# Mutating a nanobody against proteinase inhibitor I78

The target is proteinase inhibitor I78 from Nocardiopsis: MKRVTVAAFVLASATSLGVGIPAAANAAVTDQGAPAQKSASFCKGKQEWPELAGAPAKMAKEIIERENPYVTAKILPEGSPVTLDFRCDRVWLFHEVDSPQLLLVNVPRVG

The starting binder is a nanobody, numbered sequentially along its chain: EVQLVESGGGVVQPGGSLRLSCVASRITVSKVDIAWYRQTPGNQRDWLATILKSGSTGYADSVKGRFTVSRDNAKNTVYLQMNSLRPEDTALYYCRDLNTKYWGQGTLVTVSS

Structure prediction before any mutation:
């Protein structure tokens, strides 16, 4: 009993570090790490082009991609369905339907 | 129905200045985004400048530094101040409400010696 008490003290030291292991290991939520869209700098470079509202979409695409090399501007008719996610590498350019110049109806921004 | 009336066009010598007016009658200019365009015969309208309801402005490279868009809310009017005019600025000038996509009537600017 006395010698076991000394050995139990060492084992109790490990045991009194406790049941540090949660019995319910993180349920199989494999994706609770940092989201792919998050970073310390979040999105790099210029993120809004209010100066391009009403401009032709092709002109806006050239300017946007030159001013921020991390993005691709994508030209779509206004009212086109788009995903609801946020991306740092994307700028939607919505243009008027039936506009041969493809005049923008939005302020271009990263998202 | 949106009603926008452009005025202030005329004949001016190269290097001269004009101020165009865009007077609104059924909308409040501080609540809409308005842009200026110009058109020469046989061509599409070219974008020149935008003023957002927020007051933020943007310019095409071809006019940046020479043209200034502004707004006077008390007069319900948007202006285009055009300085250092060149013969290639000769065109029919339009203002437009970007929210309703209506075109104004246009005002003719002629720059010639």
């Amino acid at each position: 009993m006395k010698r076991v008490t000394v050995a139990a003290f060492v084992l109790a030291s490990a045991t009194s570090l406790g049941v540090g292991i949660p019995a319910a290991a993180n349920a199989a939520v494999t994706d609770q790490g940092a989201p792919a869209q998050k970073s310390a700098s979040f999105c790099k470079g210029k993120q809004e082009w209010p100066e391009l509202a009403g401009a032709p979409a092709k002109m806006a695409k050239e300017i946007i991609e030159r001013e921020n090399p991390y993005v691709t501007a994508k030209i779509l008719p206004e009212g086109s369905p788009v995903t609801l996610d946020f991306r740092c590498d994307r700028v939607w350019l919505f243009h008027e339907v039936d506009s041969p110049q493809l005049l923008l109806v939005n302020v271009p921004r990263v998202g | 129905e949106v009603q926008l009336v452009e005025s202030g066009g005329g004949v001016v010598q190269p290097g001269g200045s004009l101020r165009l007016s865009c007077v609104a009658s059924r909308i409040t200019v501080s609540k809409v985004d308005i842009a200026w365009y110009r058109q020469t015969p046989g061509n599409q309208r070219d974008w020149l400048a935008t003023i957002l309801k927020s007051g933020s402005t943007g310019y095409a490279d071809s006019v940046k530094g020479r043209f200034t868009v502004s707004r006077d809310n008390a007069k319900n009017t948007v202006y285009l101040q055009m300085n250092s005019l060149r013969p290639e600025d000769t065109a029919l000038y339009y203002c437009r409400d970007l929210n309703t996509k209506y075109w104004g009537q246009g005002t003719l600017v002629t720059v010639s010696s």

All structures and changes in binding described here are computed predictions, not measurements.

1. The first design carries K101->R in CDR3 and ranks better than the starting binder. The lysine forms a salt bridge with target E78 and packs against target E96. Arginine keeps these contacts and also pairs with the charge of E96, probably because its broad guanidinium group can reach between neighboring carboxylates. This design becomes the template, the best so far, on which the next mutation is made and against which it is judged.

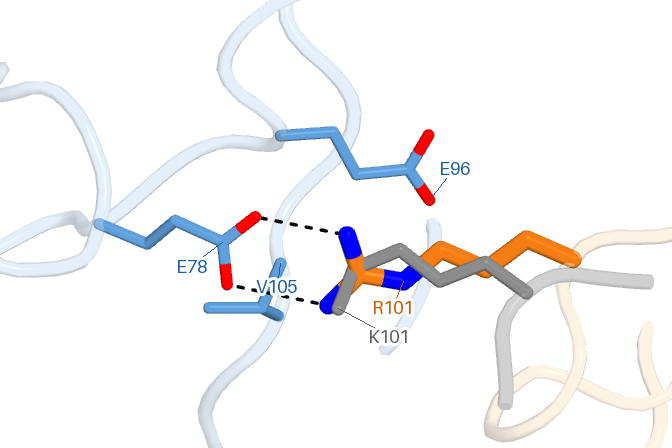
K101->R beside target E78, E96 and V105, with the old side chain in gray, the new one in orange and target residues in blue. These views use one predicted model apiece and draw its polar contacts as dashes; the text counts only contacts that most of the models share.

2. With S56->H in CDR2, the ranking stays about the same. The serine has no steady contact with the target, and the histidine only grazes target P50. The position seems to lie at the rim of the interface, where this extra reach adds little. The template keeps S56.

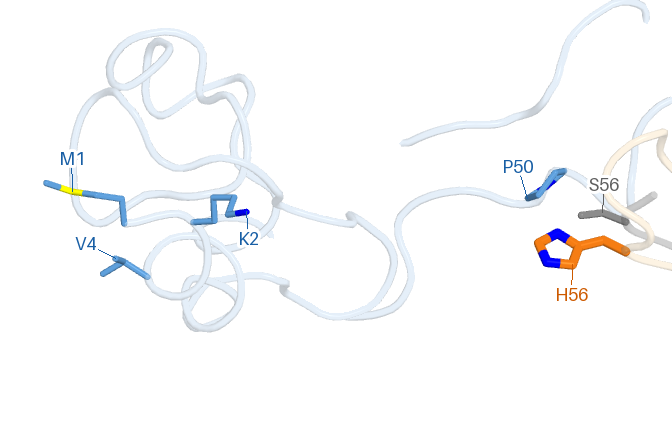
S56->H with target M1, K2, V4 and P50.

3. L52->F, also in CDR2, ranks far lower. The leucine rests against target P50, whereas the phenylalanine variant cannot be placed on the target with confidence. Both side chains are hydrophobic, so shape is the likelier problem: a rigid aromatic ring may not fit beside the proline. L52 stays.

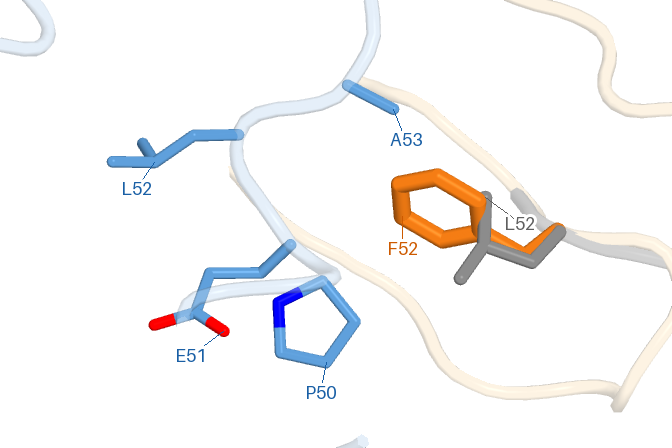
L52->F laid onto the template's pose, with target P50, E51, L52 and A53.

4. G58->D in CDR2 comes out far behind in the prediction. The glycine makes only glancing contact with target E51, and with aspartate there is no reliable model of the complex. The mutation adds bulk where there was no side chain and brings a negative charge near a glutamate. Either could be responsible, and the template retains G58.

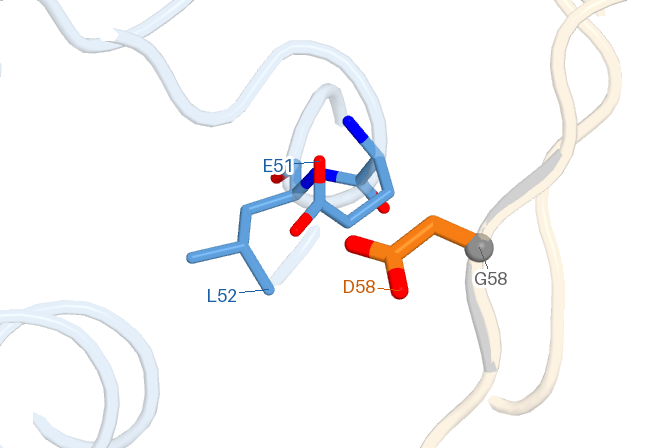
G58->D laid onto the template's pose, near target E51 and L52.

5. Predicted affinity decreases sharply with R101->N in CDR3. The arginine bridges to target E78 and E96, while the asparagine variant yields no trustworthy pose. Asparagine is polar but short and neutral, so it probably lacks both the reach and the charge that this acidic patch calls for. R101 is kept.

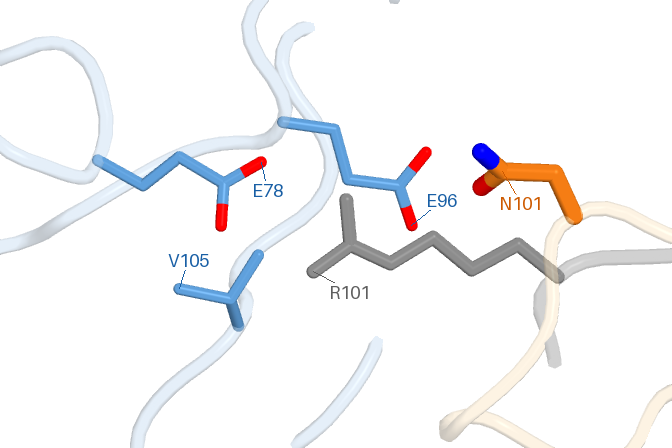
R101->N laid onto the template's pose, with target E78, E96 and V105.

6. The next design, L98->Y in CDR3, ranks far worse. Leucine lies against target A53 and G54, and with tyrosine the binding arrangement becomes uncertain. Alanine and glycine leave the backbone of this target loop exposed to close approach, which plausibly leaves little room for a longer, flat side chain. The leucine remains.

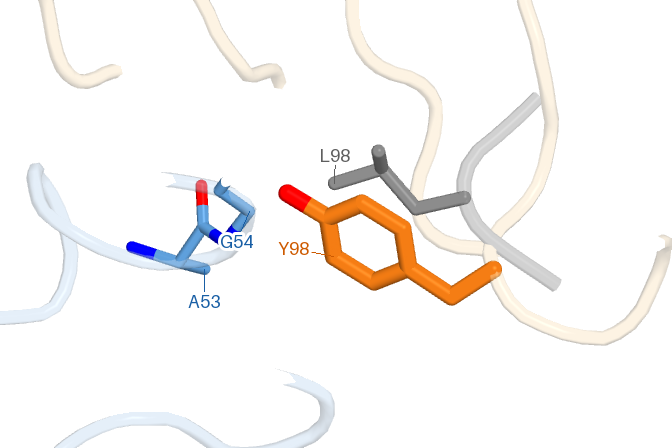
L98->Y beside target A53 and G54.

7. T50->V in CDR2 ranks higher. The threonine packs on target A53 and hydrogen bonds to its backbone. Valine, nearly the same shape but with a methyl in place of the hydroxyl, packs on target E51 instead. Meanwhile, binder W47 in the framework gains a hydrogen bond to the A53 backbone. Giving up a hydrogen bond may therefore cost little when a neighbor can satisfy the same stretch of backbone. V50 joins R101 in the template.

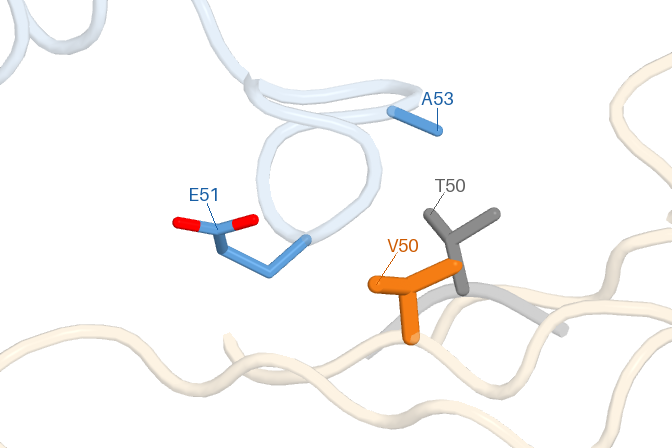
T50->V with target E51 and A53.

8. With L52->T in CDR2, predicted affinity increases. Threonine packs on target P50 just as leucine does, and binder S56 now settles against that proline too. A smaller side chain may let the CDR2 loop sit closer, a reading that also fits the poor result with phenylalanine. The template now carries V50, T52 and R101.

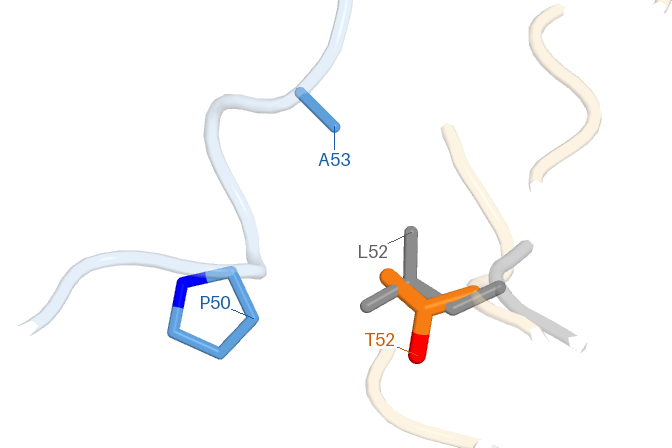
L52->T beside target P50 and A53.

9. N99->T in CDR3 leaves the ranking essentially unchanged. Neither residue touches the target consistently, so this exchange of small polar side chains has little to act on, even next to the closely packed binder L98. The mutation is not carried forward.

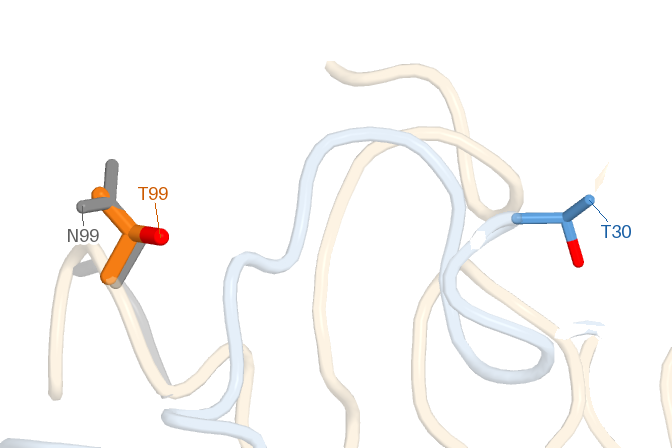
N99->T with target T30.

10. T100->Y, one step further along CDR3, ranks lower. Neither threonine nor tyrosine makes a lasting contact with the target, although binder W47 picks up packing on target L52. These contacts do not explain the decline. An effect on the loop that presents binder L98 and R101 is possible, but unproven. T100 stays.

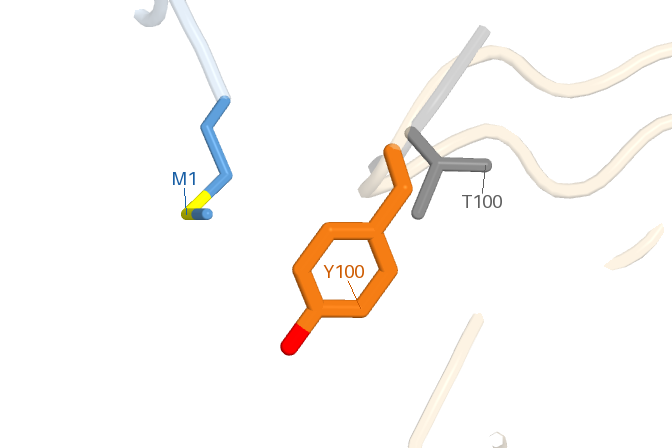
T100->Y with target M1.

11. V32->T in CDR1 comes out about level with the template. The position has no steady target contact before or after the mutation. Binder W47 again gains packing on target L52, but since that contact accompanies both a lower ranking and an unchanged one, it is no evidence of an advantage. V32 is retained.

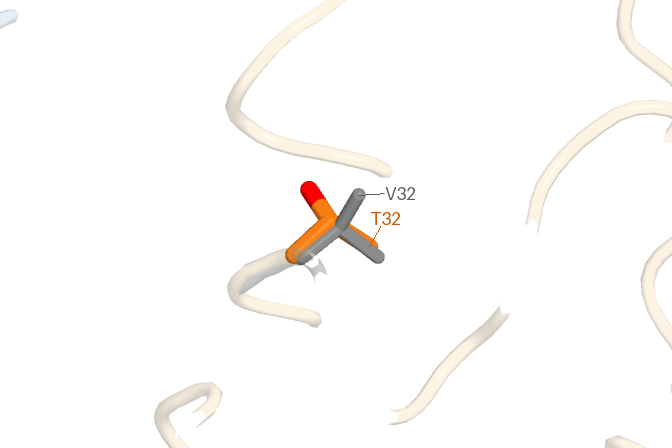
V32->T, with no target residue close enough to be drawn.

12. D33->Y in CDR1 comes out behind in the prediction. The aspartate merely brushes target A53, while the tyrosine packs on both A53 and target V107. However, the pose shifts, and binder S56 loses its contact with target P50. The ring seems to make its own contacts at the expense of the fit elsewhere, a reason to inspect the whole interface after any mutation. The template keeps D33.

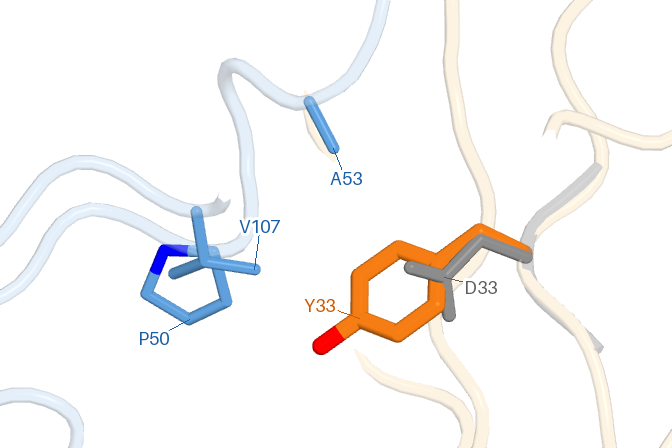
D33->Y with target P50, A53 and V107, the old binder laid onto the new pose.

13. V50->A in CDR2 ranks far lower. Valine packs on target E51, whereas alanine hardly reaches either E51 or target A53. Removing the branches probably leaves a gap against this target loop. The gain from valine is thus unlikely to come from losing the threonine hydroxyl alone, since alanine lacks it too. V50 remains.

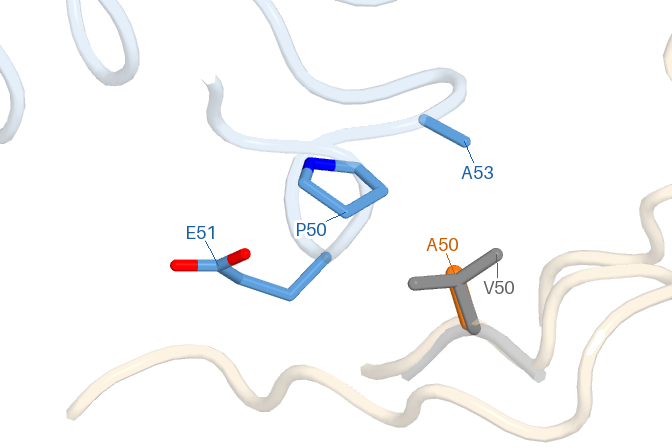
V50->A beside target P50, E51 and A53.

14. R101->N in CDR3, now made on the template containing V50 and T52, again ranks far worse. In this template the arginine forms a salt bridge with target E78 and packs on target E96 and V105. Asparagine retains only a faint contact with E96, and binder Q44 in the framework also loses its packing on target P100. The gains in CDR2 apparently cannot make up for the missing long, charged side chain, and R101 stays.

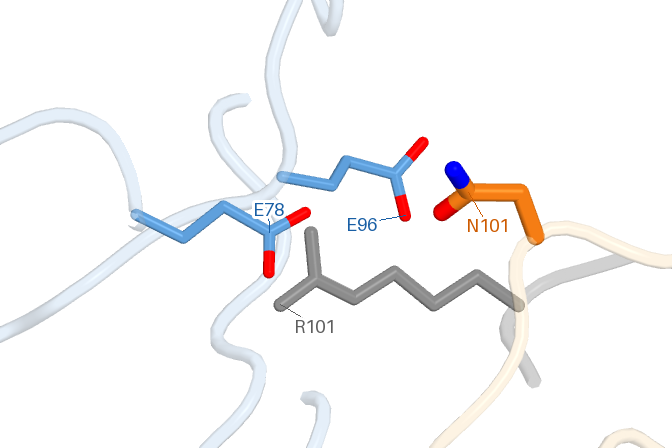
R101->N with target E78 and E96, the old binder laid onto the new pose.

15. V50->T restores the original CDR2 residue, and predicted affinity decreases. Threonine gives up the packing on target E51 and returns to target A53, packing against it and hydrogen bonding to its backbone. The pose shifts, binder W47 loses its own hydrogen bond to A53, and binder W103 comes away from target L103. This mirrors design 7 and suggests that the hydroxyl competes with W47, so that valine allows the framework to sit better. The template keeps V50.

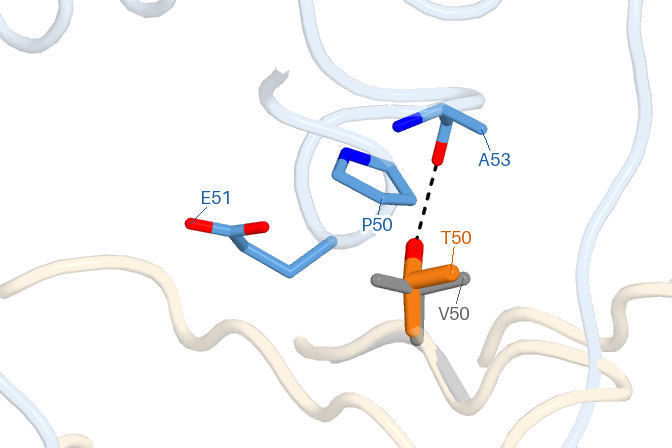
V50->T with target P50, E51 and A53, the old binder laid onto the new pose.

16. The design with L98->W in CDR3 falls far behind in the prediction. Leucine's packing on target A53 and G54 disappears, and the tryptophan only skims target V105. As with tyrosine, the ring is probably too large for the space over this loop, so a bigger hydrophobic side chain ends up making less contact. L98 is kept.

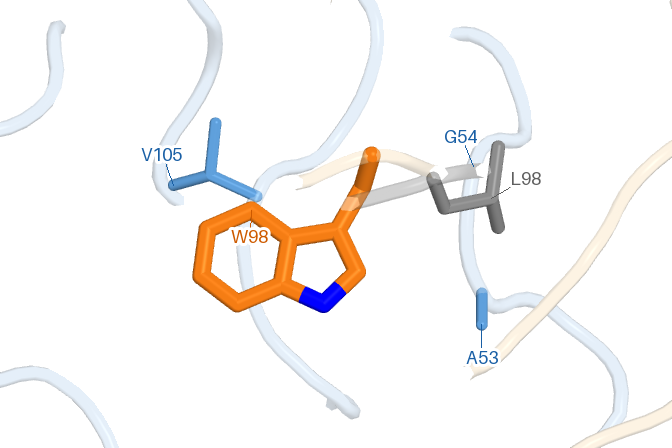
L98->W with target A53, G54 and V105.

17. R101->I in CDR3 ranks far lower. The template's arginine pairs with target E78 and packs on target E96 and V105, but the isoleucine variant has no dependable pose. Isoleucine could in principle pack against a valine, yet it offers nothing to the carboxylates. With polar and nonpolar neutral replacements both faring badly, positive charge at the end of a long side chain looks like the important feature. R101 remains.

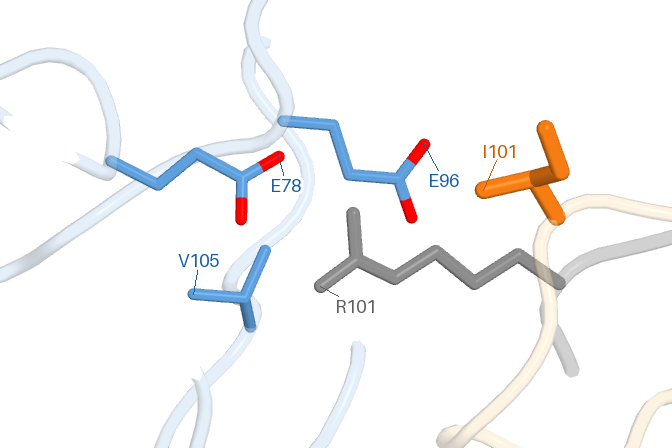
R101->I laid onto the template's pose, with target E78, E96 and V105.

18. S56->N in CDR2 ranks about the same as the template. Serine and asparagine both pack on target P50, and the amide adds no new interaction. This agrees with the earlier tolerance of histidine, and the serine is left in place.

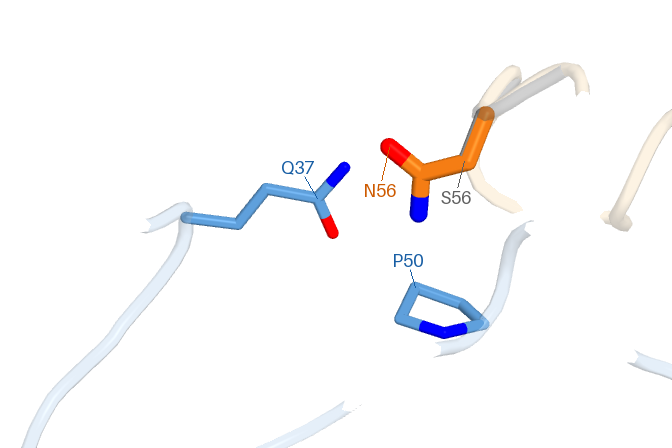
S56->N with target Q37 and P50, the old binder laid onto the new pose.

19. S56->F in CDR2 ranks worse. Phenylalanine packs on target P50 as serine does, so the contacts alone do not account for the difference. Since histidine and asparagine are tolerated, this rim position may simply suit a polar residue better than a large hydrophobic one. The mutation is dropped.

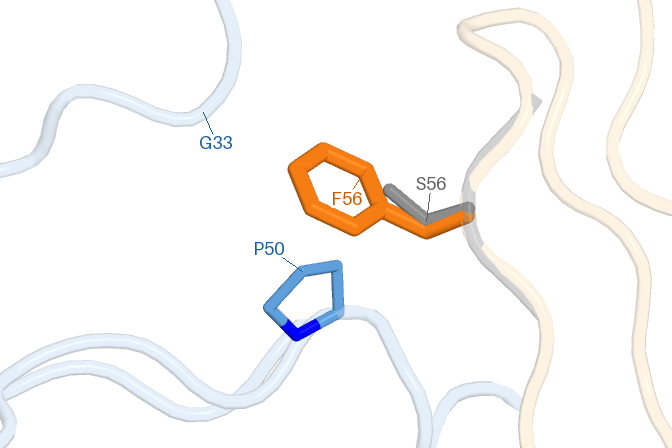
S56->F with target G33 and P50, the old binder laid onto the new pose.

The best design overall is design 8, which combines K101->R, T50->V and L52->T. It ranks far better than the starting binder, and its interface is predicted with confidence.

Its sequence is: EVQLVESGGGVVQPGGSLRLSCVASRITVSKVDIAWYRQTPGNQRDWLAVITKSGSTGYADSVKGRFTVSRDNAKNTVYLQMNSLRPEDTALYYCRDLNTRYWGQGTLVTVSS

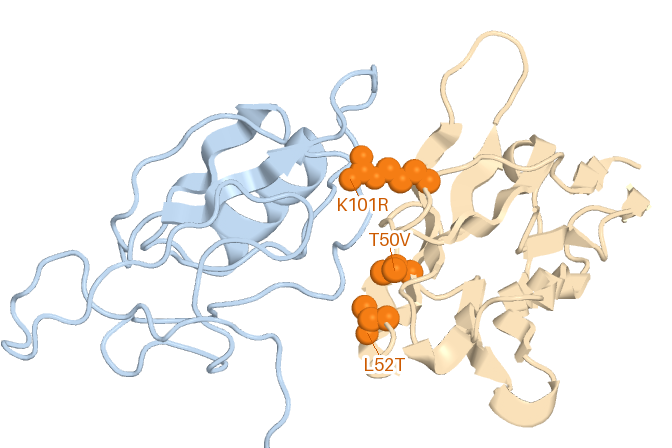
The whole final complex, with the target in pale blue, the binder in pale orange and the side chains that differ from the start as orange spheres.

What this target wants, according to the predictions, is a close fit along its loop from P50 to P56 and positive charge at its acidic E78 and E96. On the acidic side, the predictions favor arginine at binder position 101, which ranks above lysine and far above asparagine or isoleucine. Binder R96 supplies a salt bridge to target E96, though it is never varied here.

Along the target loop, the predictions favor compact side chains. Binder position 50 does best with branched, nonpolar valine against target E51. Position 52 does best with threonine against target P50, and position 98 with leucine over target A53 and G54. Binder position 56 accepts serine, asparagine or histidine about equally.

The binder's framework carries much of the remaining interface. W47 hydrogen bonds to the backbone of target A53 and packs on target G54, A55, P56 and the helical M59. Y37 hydrogen bonds to the backbone of target G54 and, with binder W103, packs on target L103. Binder Q44 packs on target P100 and Q101, and the backbone of binder R45 hydrogen bonds to that same Q101. These framework residues are not mutated, so the case for keeping them rests on their modelled contacts.

The predictions disfavor aromatic rings at binder positions 52 and 98 most strongly, and also tyrosine at 33 or 100 and phenylalanine at 56. They likewise argue against shrinking V50 to alanine or returning it to threonine, replacing G58 with aspartate near target E51, and removing the positive charge at binder position 101.